# Design review: a minibinder for an AIG2-like domain from Cytophagales

The site on this target poses a mixed chemical problem. Greasy and aromatic side chains lie next to acidic ones, with a few basic residues close by. A binder therefore has to cover nonpolar surface and also answer charge, without setting like charges against each other. The target is a gamma-glutamylcyclotransferase AIG2-like domain-containing protein from Cytophagales, and the binder is a minibinder of 63 residues. Structures and outcomes here were all computed, never measured, so the effects described are plausible model predictions that still await testing.

Target sequence: MSPYLFAYGFLKRKYHGNEKTRTPPFEHRYVSSGTLPGEIYRVDVFPGVIYEVNSKELVHGEIFELLAPEESFRILDRYENALPLVQLDPDYERRLRPIKTDQGILECWVYEYLKPVNPATKINSGSF

Starting binder sequence: QRELMLQIKSLMREYYRQHGGPPYVSEEDVRAFVRRRMFEQNPPELRPIIERLLDEFPFAPFV

Predicted structure:
């Protein structure tokens, strides 16, 4: 299994340095920035990504290596999908996607948004 | 139980909307808010079930 996560939202490093901000409960290290073909939207206070292989638009994010990937993704799947408790109404699903970096393509897991989006909430810069 | 879980999820989203998202609030604070609102909008006989669900609900999405 790929140990790499493409983060485009609150897991990005800019959200970790604030006073009293929560630290993710899994071991990870920053690898690099990267891009995913697709669109990113604001859904309430959360971002949501829709992957599209032929998109002319790019989502900008950060790649993290999860140091214990099986345990880390089990934790993330609980928080992102609420699998045991709310799997009847999941918001995101994890997919393996090619992420472009300055060192080439890296296969990373991406939490992709599953529900309808409001076109007016599109983040035109591609960066949350 | 499914209806209660959807209520909990909706209330969690309401709390995060009011406070800027998961990095800016404690899990304890969001759980306390959701518990209070669930007790207010449901019959008292459901409180033991609500407490059990709140103990298991993952209040910290990180996308």
């Amino acid at each position: 299994m790929s140990p790499y996560l493409f983060a485009y939202g609150f897991l990005k490093r800019k959200y970790h340095g604030n006073e009293k901000t929560r630290t993710p409960p899994f071991e990870h290290r920053y690898v690099s920035s990267g891009t995913l073909p697709g669109e990113i939207y604001r859904v309430d206070v959360f971002p949501g990504v829709i992957y599209e292989v032929n998109s002319k638009e790019l989502v900008h994010g950060e790649i993290f290596e999860l140091l214990a990937p099986e345990e880390s993704f089990r934790i993330l799947d609980r928080y992102e999908n609420a699998l045991p408790l709310v799997q009847l109404d999941p918001d995101y699903e994890r997919r393996l996607r090619p992420i472009k970096t300055d060192q080439g393509i890296l296969e990373c897991w991406v939490y992709e948004y599953l529900k309808p989006v409001n076109p007016a909430t599109k983040i035109n810069s591609g960066s949350f | 139980q499914r209806e209660l879980m959807l209520q909990i999820k909706s209330l969690m989203r309401e709390y995060y909307r009011q406070h800027g998202g998961p990095p800016y609030v404690s899990e304890e604070d969001v759980r306390a808010f959701v518990r209070r609102r669930m007790f207010e909008q449901n019959p008292p006989e459901l409180r033991p079930i609500i407490e059990r669900l709140l103990d298991e609900f993952p209040f910290a999405p990180f996308v």

In the starting model, the binder's first helix ran along the target's acidic patch. Binder K9 paired with target D89 and D91, R13 with D91, and R17 with D44. Binder P22 and P23, in the loop after that helix, lay against target F10, and E27 paired with R22. The C-terminal loop, residues 57 to 63, covered target Y79 and reached F46, E80 and Y92. This starting binder was the first incumbent.

1. The first design carried one substitution, L54V, in the binder's third helix. L54 had no lasting contact with the target. Predicted binding was about as strong as before, so the incumbent stayed. V54 made no lasting contact either. The exchange of one nonpolar side chain for a slightly smaller one, away from the target, probably mattered little.

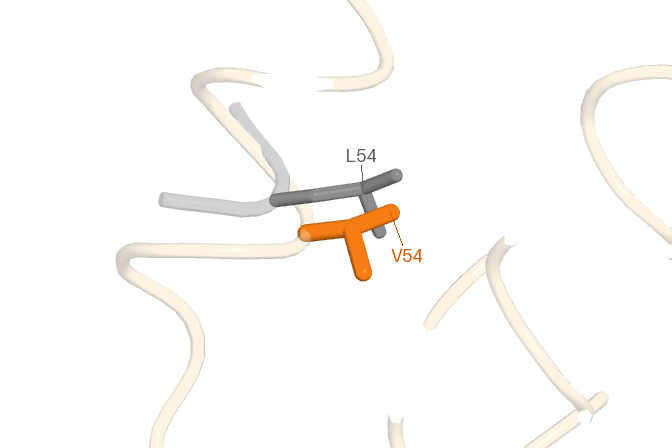
Close-up of L54V, with the old side chain in gray and the new one in orange; target residues are blue in these views, but none lies close enough to be drawn here. Each close-up shows one of several predicted models, with close polar atoms joined by dashes; the text goes by what most predictions agree on, which may be fewer bonds.

2. Next came S10A, in the first helix of the starting binder. S10 had no steady partner on the target. The substitution left predicted binding essentially unchanged, and it was not carried forward. A10 also touched nothing consistently, which fits a small side chain outside the interface.

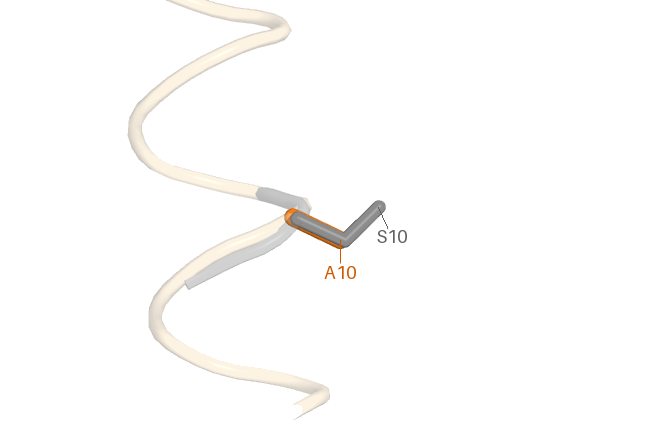
Close-up of S10A, with no target residue near enough to be drawn.

3. This design combined R13F in the first helix with F59H and F62W in the C-terminal loop. R13 had paired with target D91 while sitting near K115, a like charge. F59 had no steady contact. F62 had packed against P24, P25 and Y79, and its backbone had hydrogen-bonded to E80. Predicted binding was stronger, and all three substitutions entered the new incumbent. F13 now lay on target F46, H59 only grazed R78 and Y79, and W62 spread over F10, L11, R22, P24 and Y79. More aromatic surface against the target's nonpolar patch may explain the gain, but the three changes cannot be separated here.

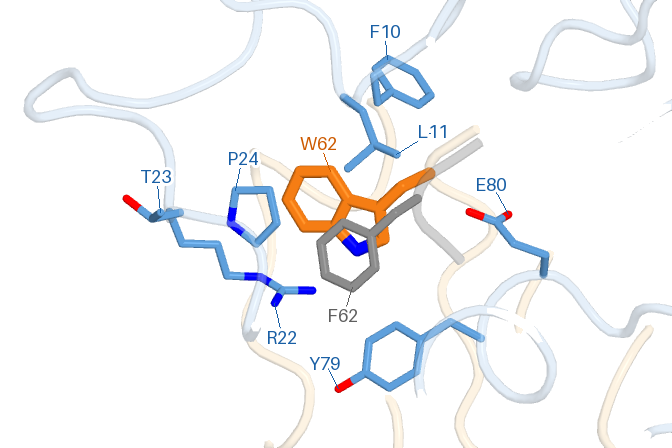
Close-up of F62W, with target residues F10, L11, R22, T23, P24, Y79 and E80.

4. E27Q in the second helix, E56R in the third and P61A in the C-terminal loop were made together. E27 had formed a salt bridge with target R22 and a hydrogen bond to Y79. E56 had brushed R78, and P61 had packed on F46 and Y92. Predicted binding held level, and the incumbent was kept. Q27 merely skimmed Y79, R56 still brushed R78, and A61 kept F46 but lost Y92. The contacts do not explain why losing the salt bridge carried no visible cost; offsetting effects within the trio are possible.

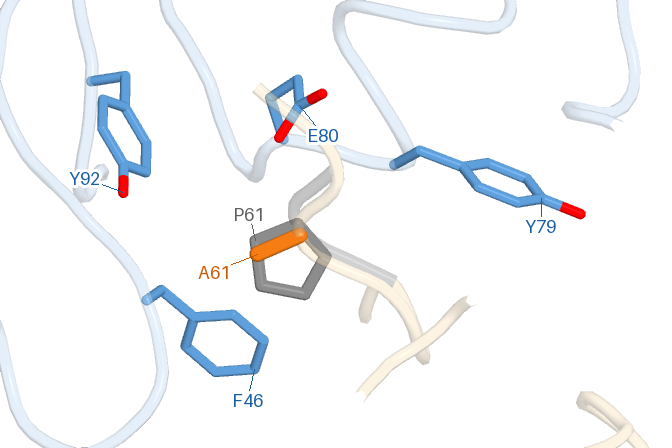
Close-up of P61A, with target residues F46, Y79, E80 and Y92.

5. Three substitutions were made here: F13R, P22N and H59F. The first and last restored residues of the starting binder. F13 had packed on target F46. P22 had packed on F10 and F46, with a backbone hydrogen bond to R22, and H59 had only grazed R78 and Y79. Predicted binding was weaker, and none of the three was kept. The model did not settle on a reliable placement, so no new contacts can be read. Less nonpolar surface facing F46 is one possible reason, though the trio does not isolate it.

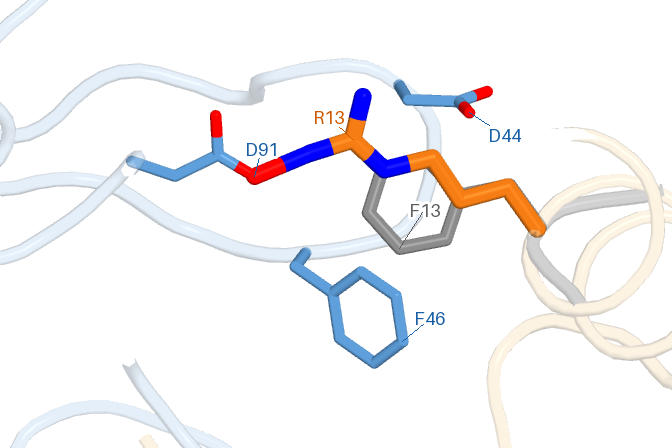
Close-up of F13R, with target residues D44, F46 and D91.

6. F13L and R17M in the first helix were joined by P22F in the following loop. F13 had packed on target F46, and R17 had paired with D44 and packed on V45. P22 had covered F10 and F46. Predicted binding was far weaker, and the incumbent remained. Again the model gave no trustworthy pose to interpret. Methionine cannot replace arginine's charge opposite D44, which may have contributed, but no single substitution can be blamed.

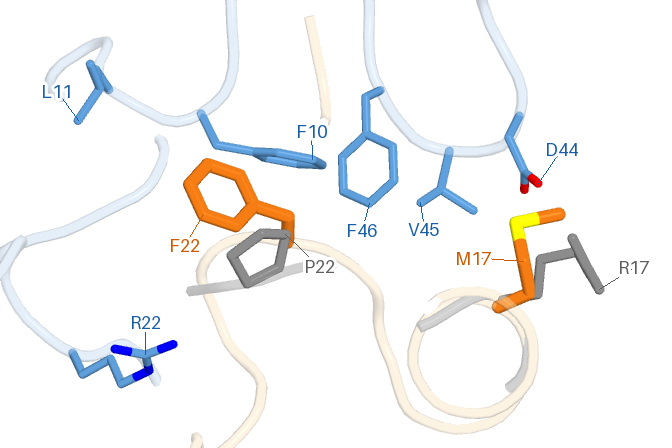
Close-up of P22F and R17M laid onto the earlier design's pose, with target residues F10, L11, R22, D44, V45 and F46.

7. The single substitution L6A fell in the first helix, where L6 had packed against target D89. The prediction barely moved, and L6 stayed in the incumbent. A6 had no steady contact with the target. A nonpolar leucine beside a charged aspartate was probably contributing little.

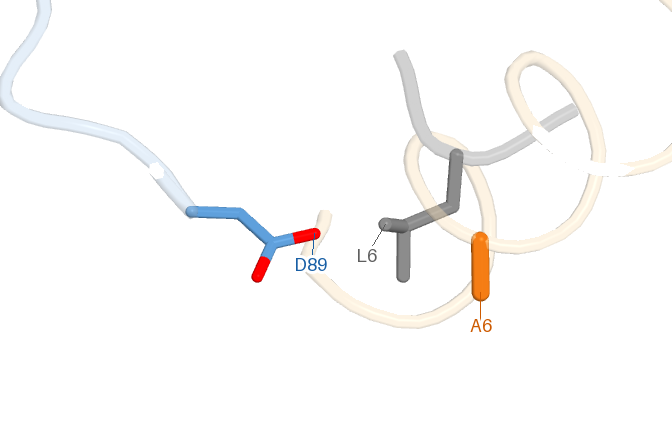
Close-up of L6A, with target residue D89.

8. R2Y, near the start of the first helix, was combined with P23F and H59V in the two loops. R2 had packed on target L88. P23 had touched F10, Y15 and T21 and shared a backbone-to-backbone hydrogen bond with R22, while H59 had only grazed R78 and Y79. This combination gave weaker predicted binding and was dropped. Y2 kept L88 and F23 kept F10 and Y15, but the bond to R22 disappeared, as did the pairing of unchanged binder K9 with D89. Those polar losses may account for the result, whichever substitution caused them.

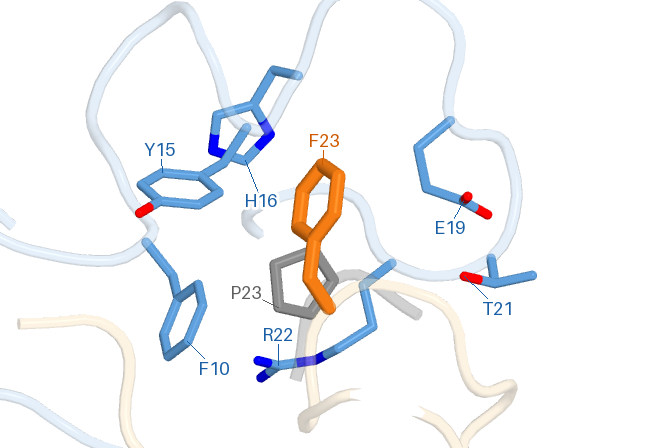
Close-up of P23F, with target residues F10, Y15, H16, E19, T21 and R22.

9. W62F returned position 62, in the C-terminal loop, to the starting binder's residue. W62 had packed on target F10, L11, R22, P24 and Y79, with backbone hydrogen bonds to F10 and E80. Predicted binding grew stronger, and F62 joined R13F and F59H in the new incumbent. F62 still lay against L11, R22, P24 and Y79 and kept both backbone bonds. A smaller ring that is still aromatic may suit this pocket better. The result also suggests that tryptophan was not the source of the gain in design 3.

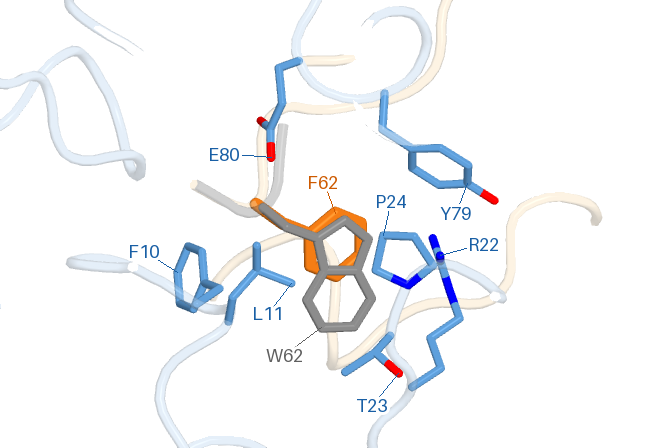
Close-up of W62F, with target residues F10, L11, R22, T23, P24, Y79 and E80.

10. P23V was tested alone in the loop after the first helix. P23 had packed on target F10 and T21 and shared a backbone-to-backbone hydrogen bond with R22. There was no real change in predicted binding, and P23 was retained. V23 kept F10 and the bond to R22 but let go of T21. Both residues are small and nonpolar, which probably explains the near equivalence.

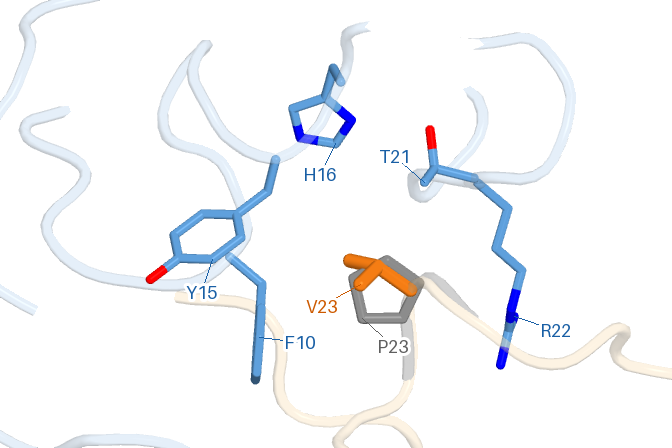
Close-up of P23V, with target residues F10, Y15, H16, T21 and R22.

11. E27Q and E56L, in the second and third helices, accompanied V63I at the C-terminus. E27 had paired with target R22 and hydrogen-bonded to Y79, and E56 had a backbone hydrogen bond to R78. V63 had packed on Y8, P47, E80 and Y92, with backbone bonds to Y8, G9 and E80. Predicted binding dropped sharply, and the incumbent stood. Q27 lost the charge pairing, L56 only skimmed its neighbors, and I63 reached Y111 but lost P47 and the bond to E80. Isoleucine's extra bulk may have fitted poorly, but the trio leaves that unproven.

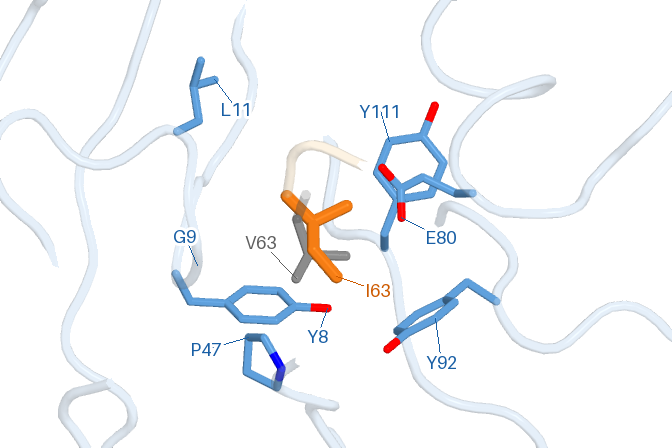
Close-up of V63I, with target residues Y8, G9, L11, P47, E80, Y92 and Y111.

12. Q1T at the N-terminus was paired with V25E, just before the second helix, and P61Y in the C-terminal loop. Q1 had no steady contact, V25 had a backbone hydrogen bond to target R22, and P61 had packed on F46. Predicted binding was much weaker, and all three were discarded. Y61 had in fact gained contacts with F46, E80, N81, D91 and Y92, including a hydrogen bond to D91. Meanwhile, the backbone bonds to R22 from positions 23 and 25 were gone. Their loss may have outweighed the larger tyrosine's gains, though the substitutions were not separated.

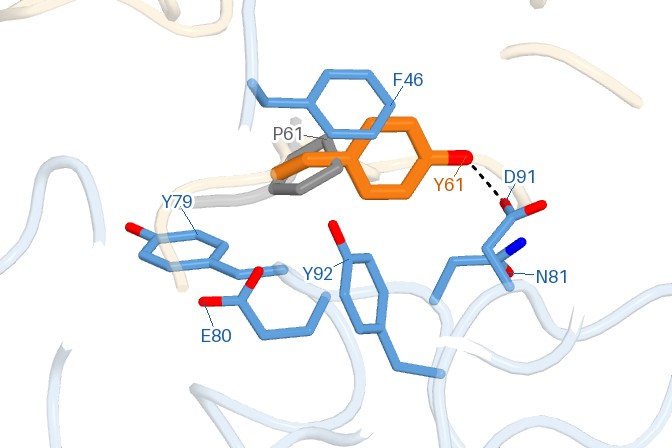
Close-up of P61Y, with target residues F46, Y79, E80, N81, D91 and Y92.

13. P58V was a lone substitution in the C-terminal loop. In this comparison, P58 had no lasting contact with the target. Predicted binding was weaker, and the proline was kept. V58 made no lasting contact either, and A60 picked up packing on target F46. The contacts do not explain the loss.

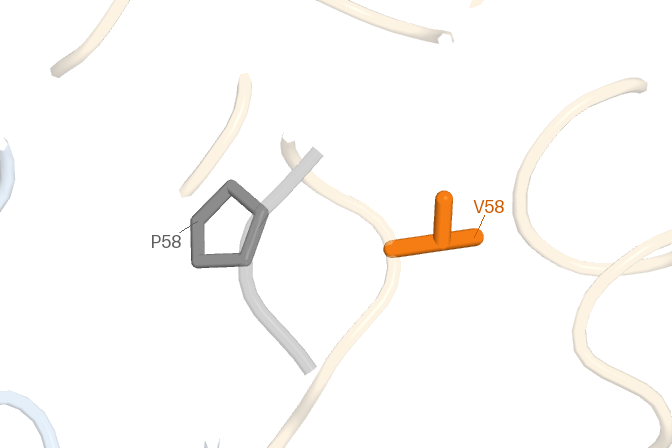
Close-up of P58V, with the old binder laid onto the new pose and no target residue near enough to be drawn.

14. E27A, E56A and F62Q were made together. E27 had paired with target R22 and hydrogen-bonded to Y79, and E56 had a backbone bond to R78. F62 had packed on L11, R22, T23, P24 and Y79. The result was far weaker predicted binding, with no change of incumbent. A27 only brushed R22, A56 kept its backbone bond, and Q62 held just L11 and Y79, although its backbone bonds survived. Losing the aromatic ring is a plausible cause, but this design alone cannot separate it from the loss of E27's charge.

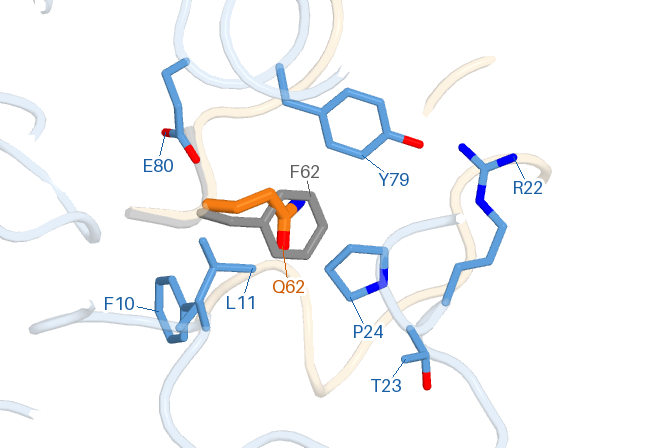
Close-up of F62Q, with target residues F10, L11, R22, T23, P24, Y79 and E80.

15. M5F in the first helix, E27L in the second and P61Q in the C-terminal loop formed the next set. M5 had packed on target L88, E27 had paired with R22, and P61 had packed on F46. Predicted binding came out weaker, and the incumbent was unchanged. F5 kept L88 and added D89, while Q61 gained E80, Y92 and a hydrogen bond to D91. L27 touched only Y79. Leucine cannot pair with R22, but E27Q lost the same pairing in design 4 without a penalty, so the cause stays open.

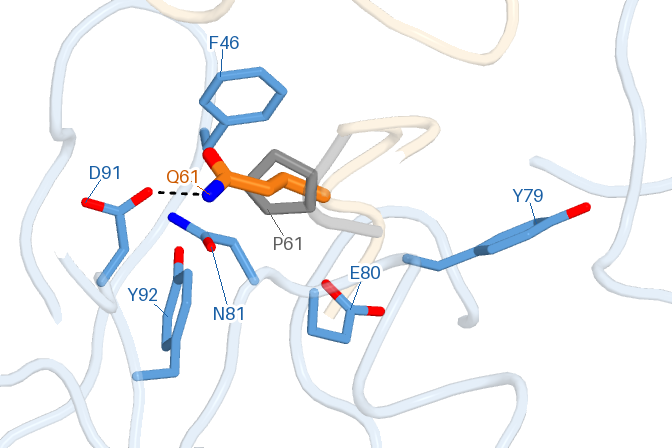
Close-up of P61Q, with target residues F46, Y79, E80, N81, D91 and Y92.

16. P23V appeared again, this time with H59P and A60G in the C-terminal loop. P23 had packed on target F10 and T21 and bonded to R22 through its backbone. H59 and A60 had made only glancing contact around Y79. Predicted binding was stronger, and all three substitutions were carried into the new incumbent. V23 kept F10 and the bond to R22, while P59 and G60 still just grazed Y79. Since P23V alone had changed nothing, the gain probably needed one or both loop substitutions. The contacts themselves do not show why.

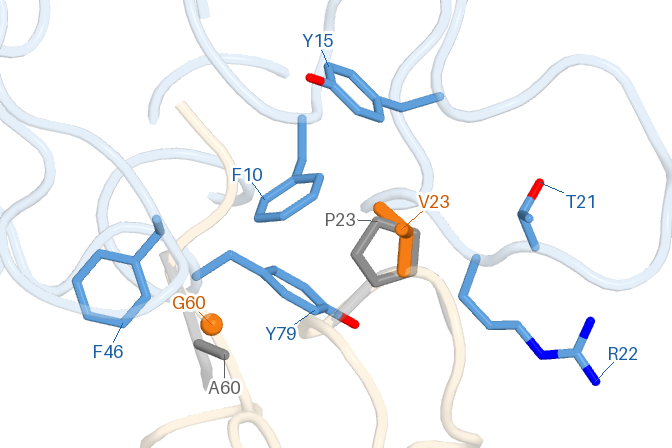
Close-up of P23V and A60G, with target residues F10, Y15, T21, R22, F46 and Y79.

17. P58D put a negative charge into the C-terminal loop. P58 had packed on target R78 and Y79. Predicted binding was weaker, and P58 stayed. D58 kept both neighbors and even gained a salt bridge with R78, while F57 lost its packing on V86. The added charge pairing evidently did not compensate. With uncharged valine also predicted weaker here, charge alone does not explain the result.

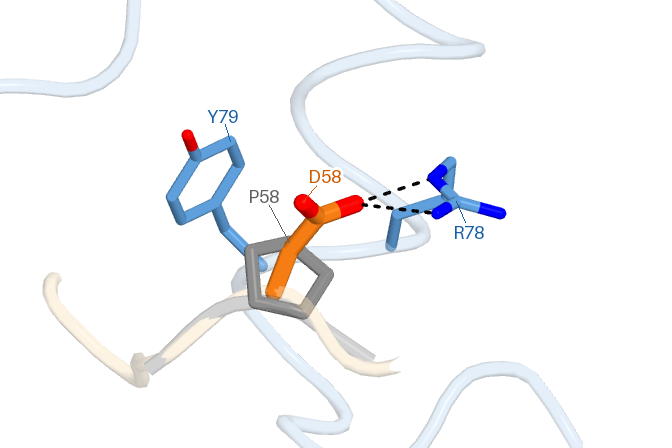
Close-up of P58D, with target residues R78 and Y79.

18. F62Q was now made by itself. F62 had packed on target F10, L11, R22, T23, P24 and Y79, with backbone hydrogen bonds to F10 and E80. Predicted binding was far weaker, and the phenylalanine was retained. Q62 kept both backbone bonds but packed only on L11. A polar side chain without a ring probably could not replace the nonpolar, aromatic cover.

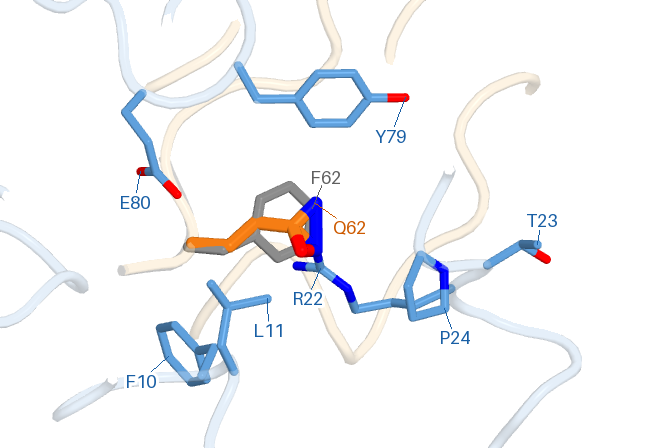
Close-up of F62Q, with target residues F10, L11, R22, T23, P24, Y79 and E80.

19. Q1S changed the binder's first residue, where Q1 had only skimmed target L88. Predicted binding was stronger, and S1 entered the incumbent. S1 skimmed L88 in the same way. Elsewhere, E27 gained packing on R22 and E56 lost its backbone bond to R78. These contacts offer no clear reason for the gain.

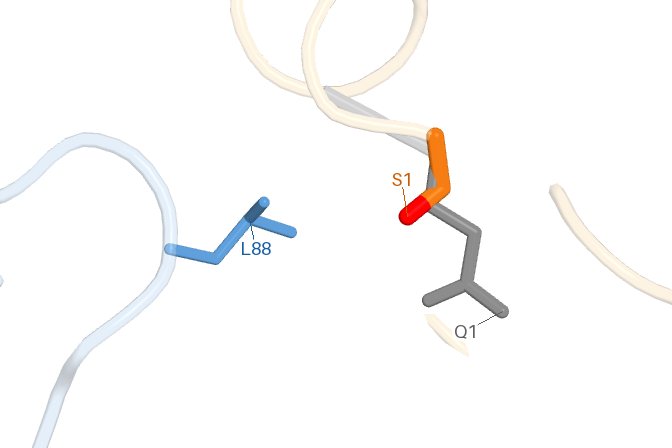
Close-up of Q1S, with target residue L88.

That last incumbent was the best design overall, with far stronger predicted binding than the starting binder. It differed from the start by Q1S, R13F, P23V, F59P and A60G.

Final binder sequence: SRELMLQIKSLMFEYYRQHGGPVYVSEEDVRAFVRRRMFEQNPPELRPIIERLLDEFPPGPFV

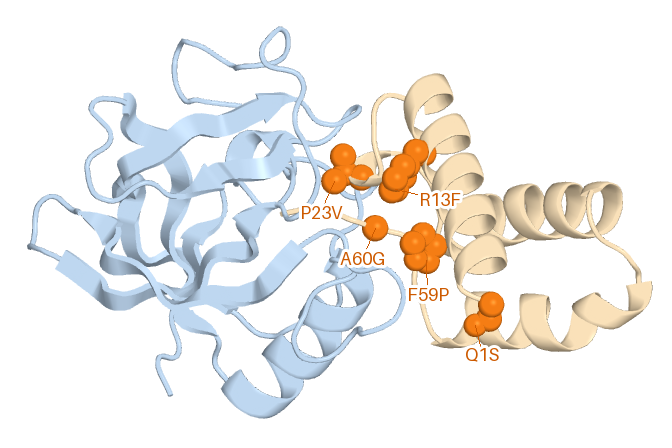
The whole final complex, with the target in pale blue, the binder in pale orange and the side chains that differ from the start as orange spheres.

What the predictions favor for this target is an aromatic anchor in the C-terminal loop, small nonpolar residues around it, and charges placed opposite their partners. Binder position 62 gave the clearest lesson. Phenylalanine beside target L11, R22, P24 and Y79 was predicted to bind more strongly than tryptophan and far more strongly than glutamine, even though glutamine kept the backbone bonds. Position 58 favored proline: valine and aspartate, each tested alone, were both predicted weaker, for reasons the contacts leave unclear.

Position 13 appeared to suit phenylalanine against target F46, but it was only ever changed alongside other residues. Position 23 accepted proline or valine next to F10. P22 and V63 also sat in the nonpolar contact area, and the sets that altered them were predicted weaker, without showing which change was responsible. In the first helix, K9 faced D89 and D91, and R17 faced D44. Keeping positive charge there is reasonable, although K9 was never varied and R17 only within a set. E27 paired with R22, yet its value remains uncertain because one set containing E27Q showed no loss.

Positions 6, 10 and 54 tolerated smaller side chains, so they look like poor places to seek large gains. The main things to avoid are a polar residue at 62 and a replacement for P58. It is also unwise to judge a substitution by its new contacts alone: P61Y, P61Q and P58D all gained polar contacts in designs predicted to bind more weakly.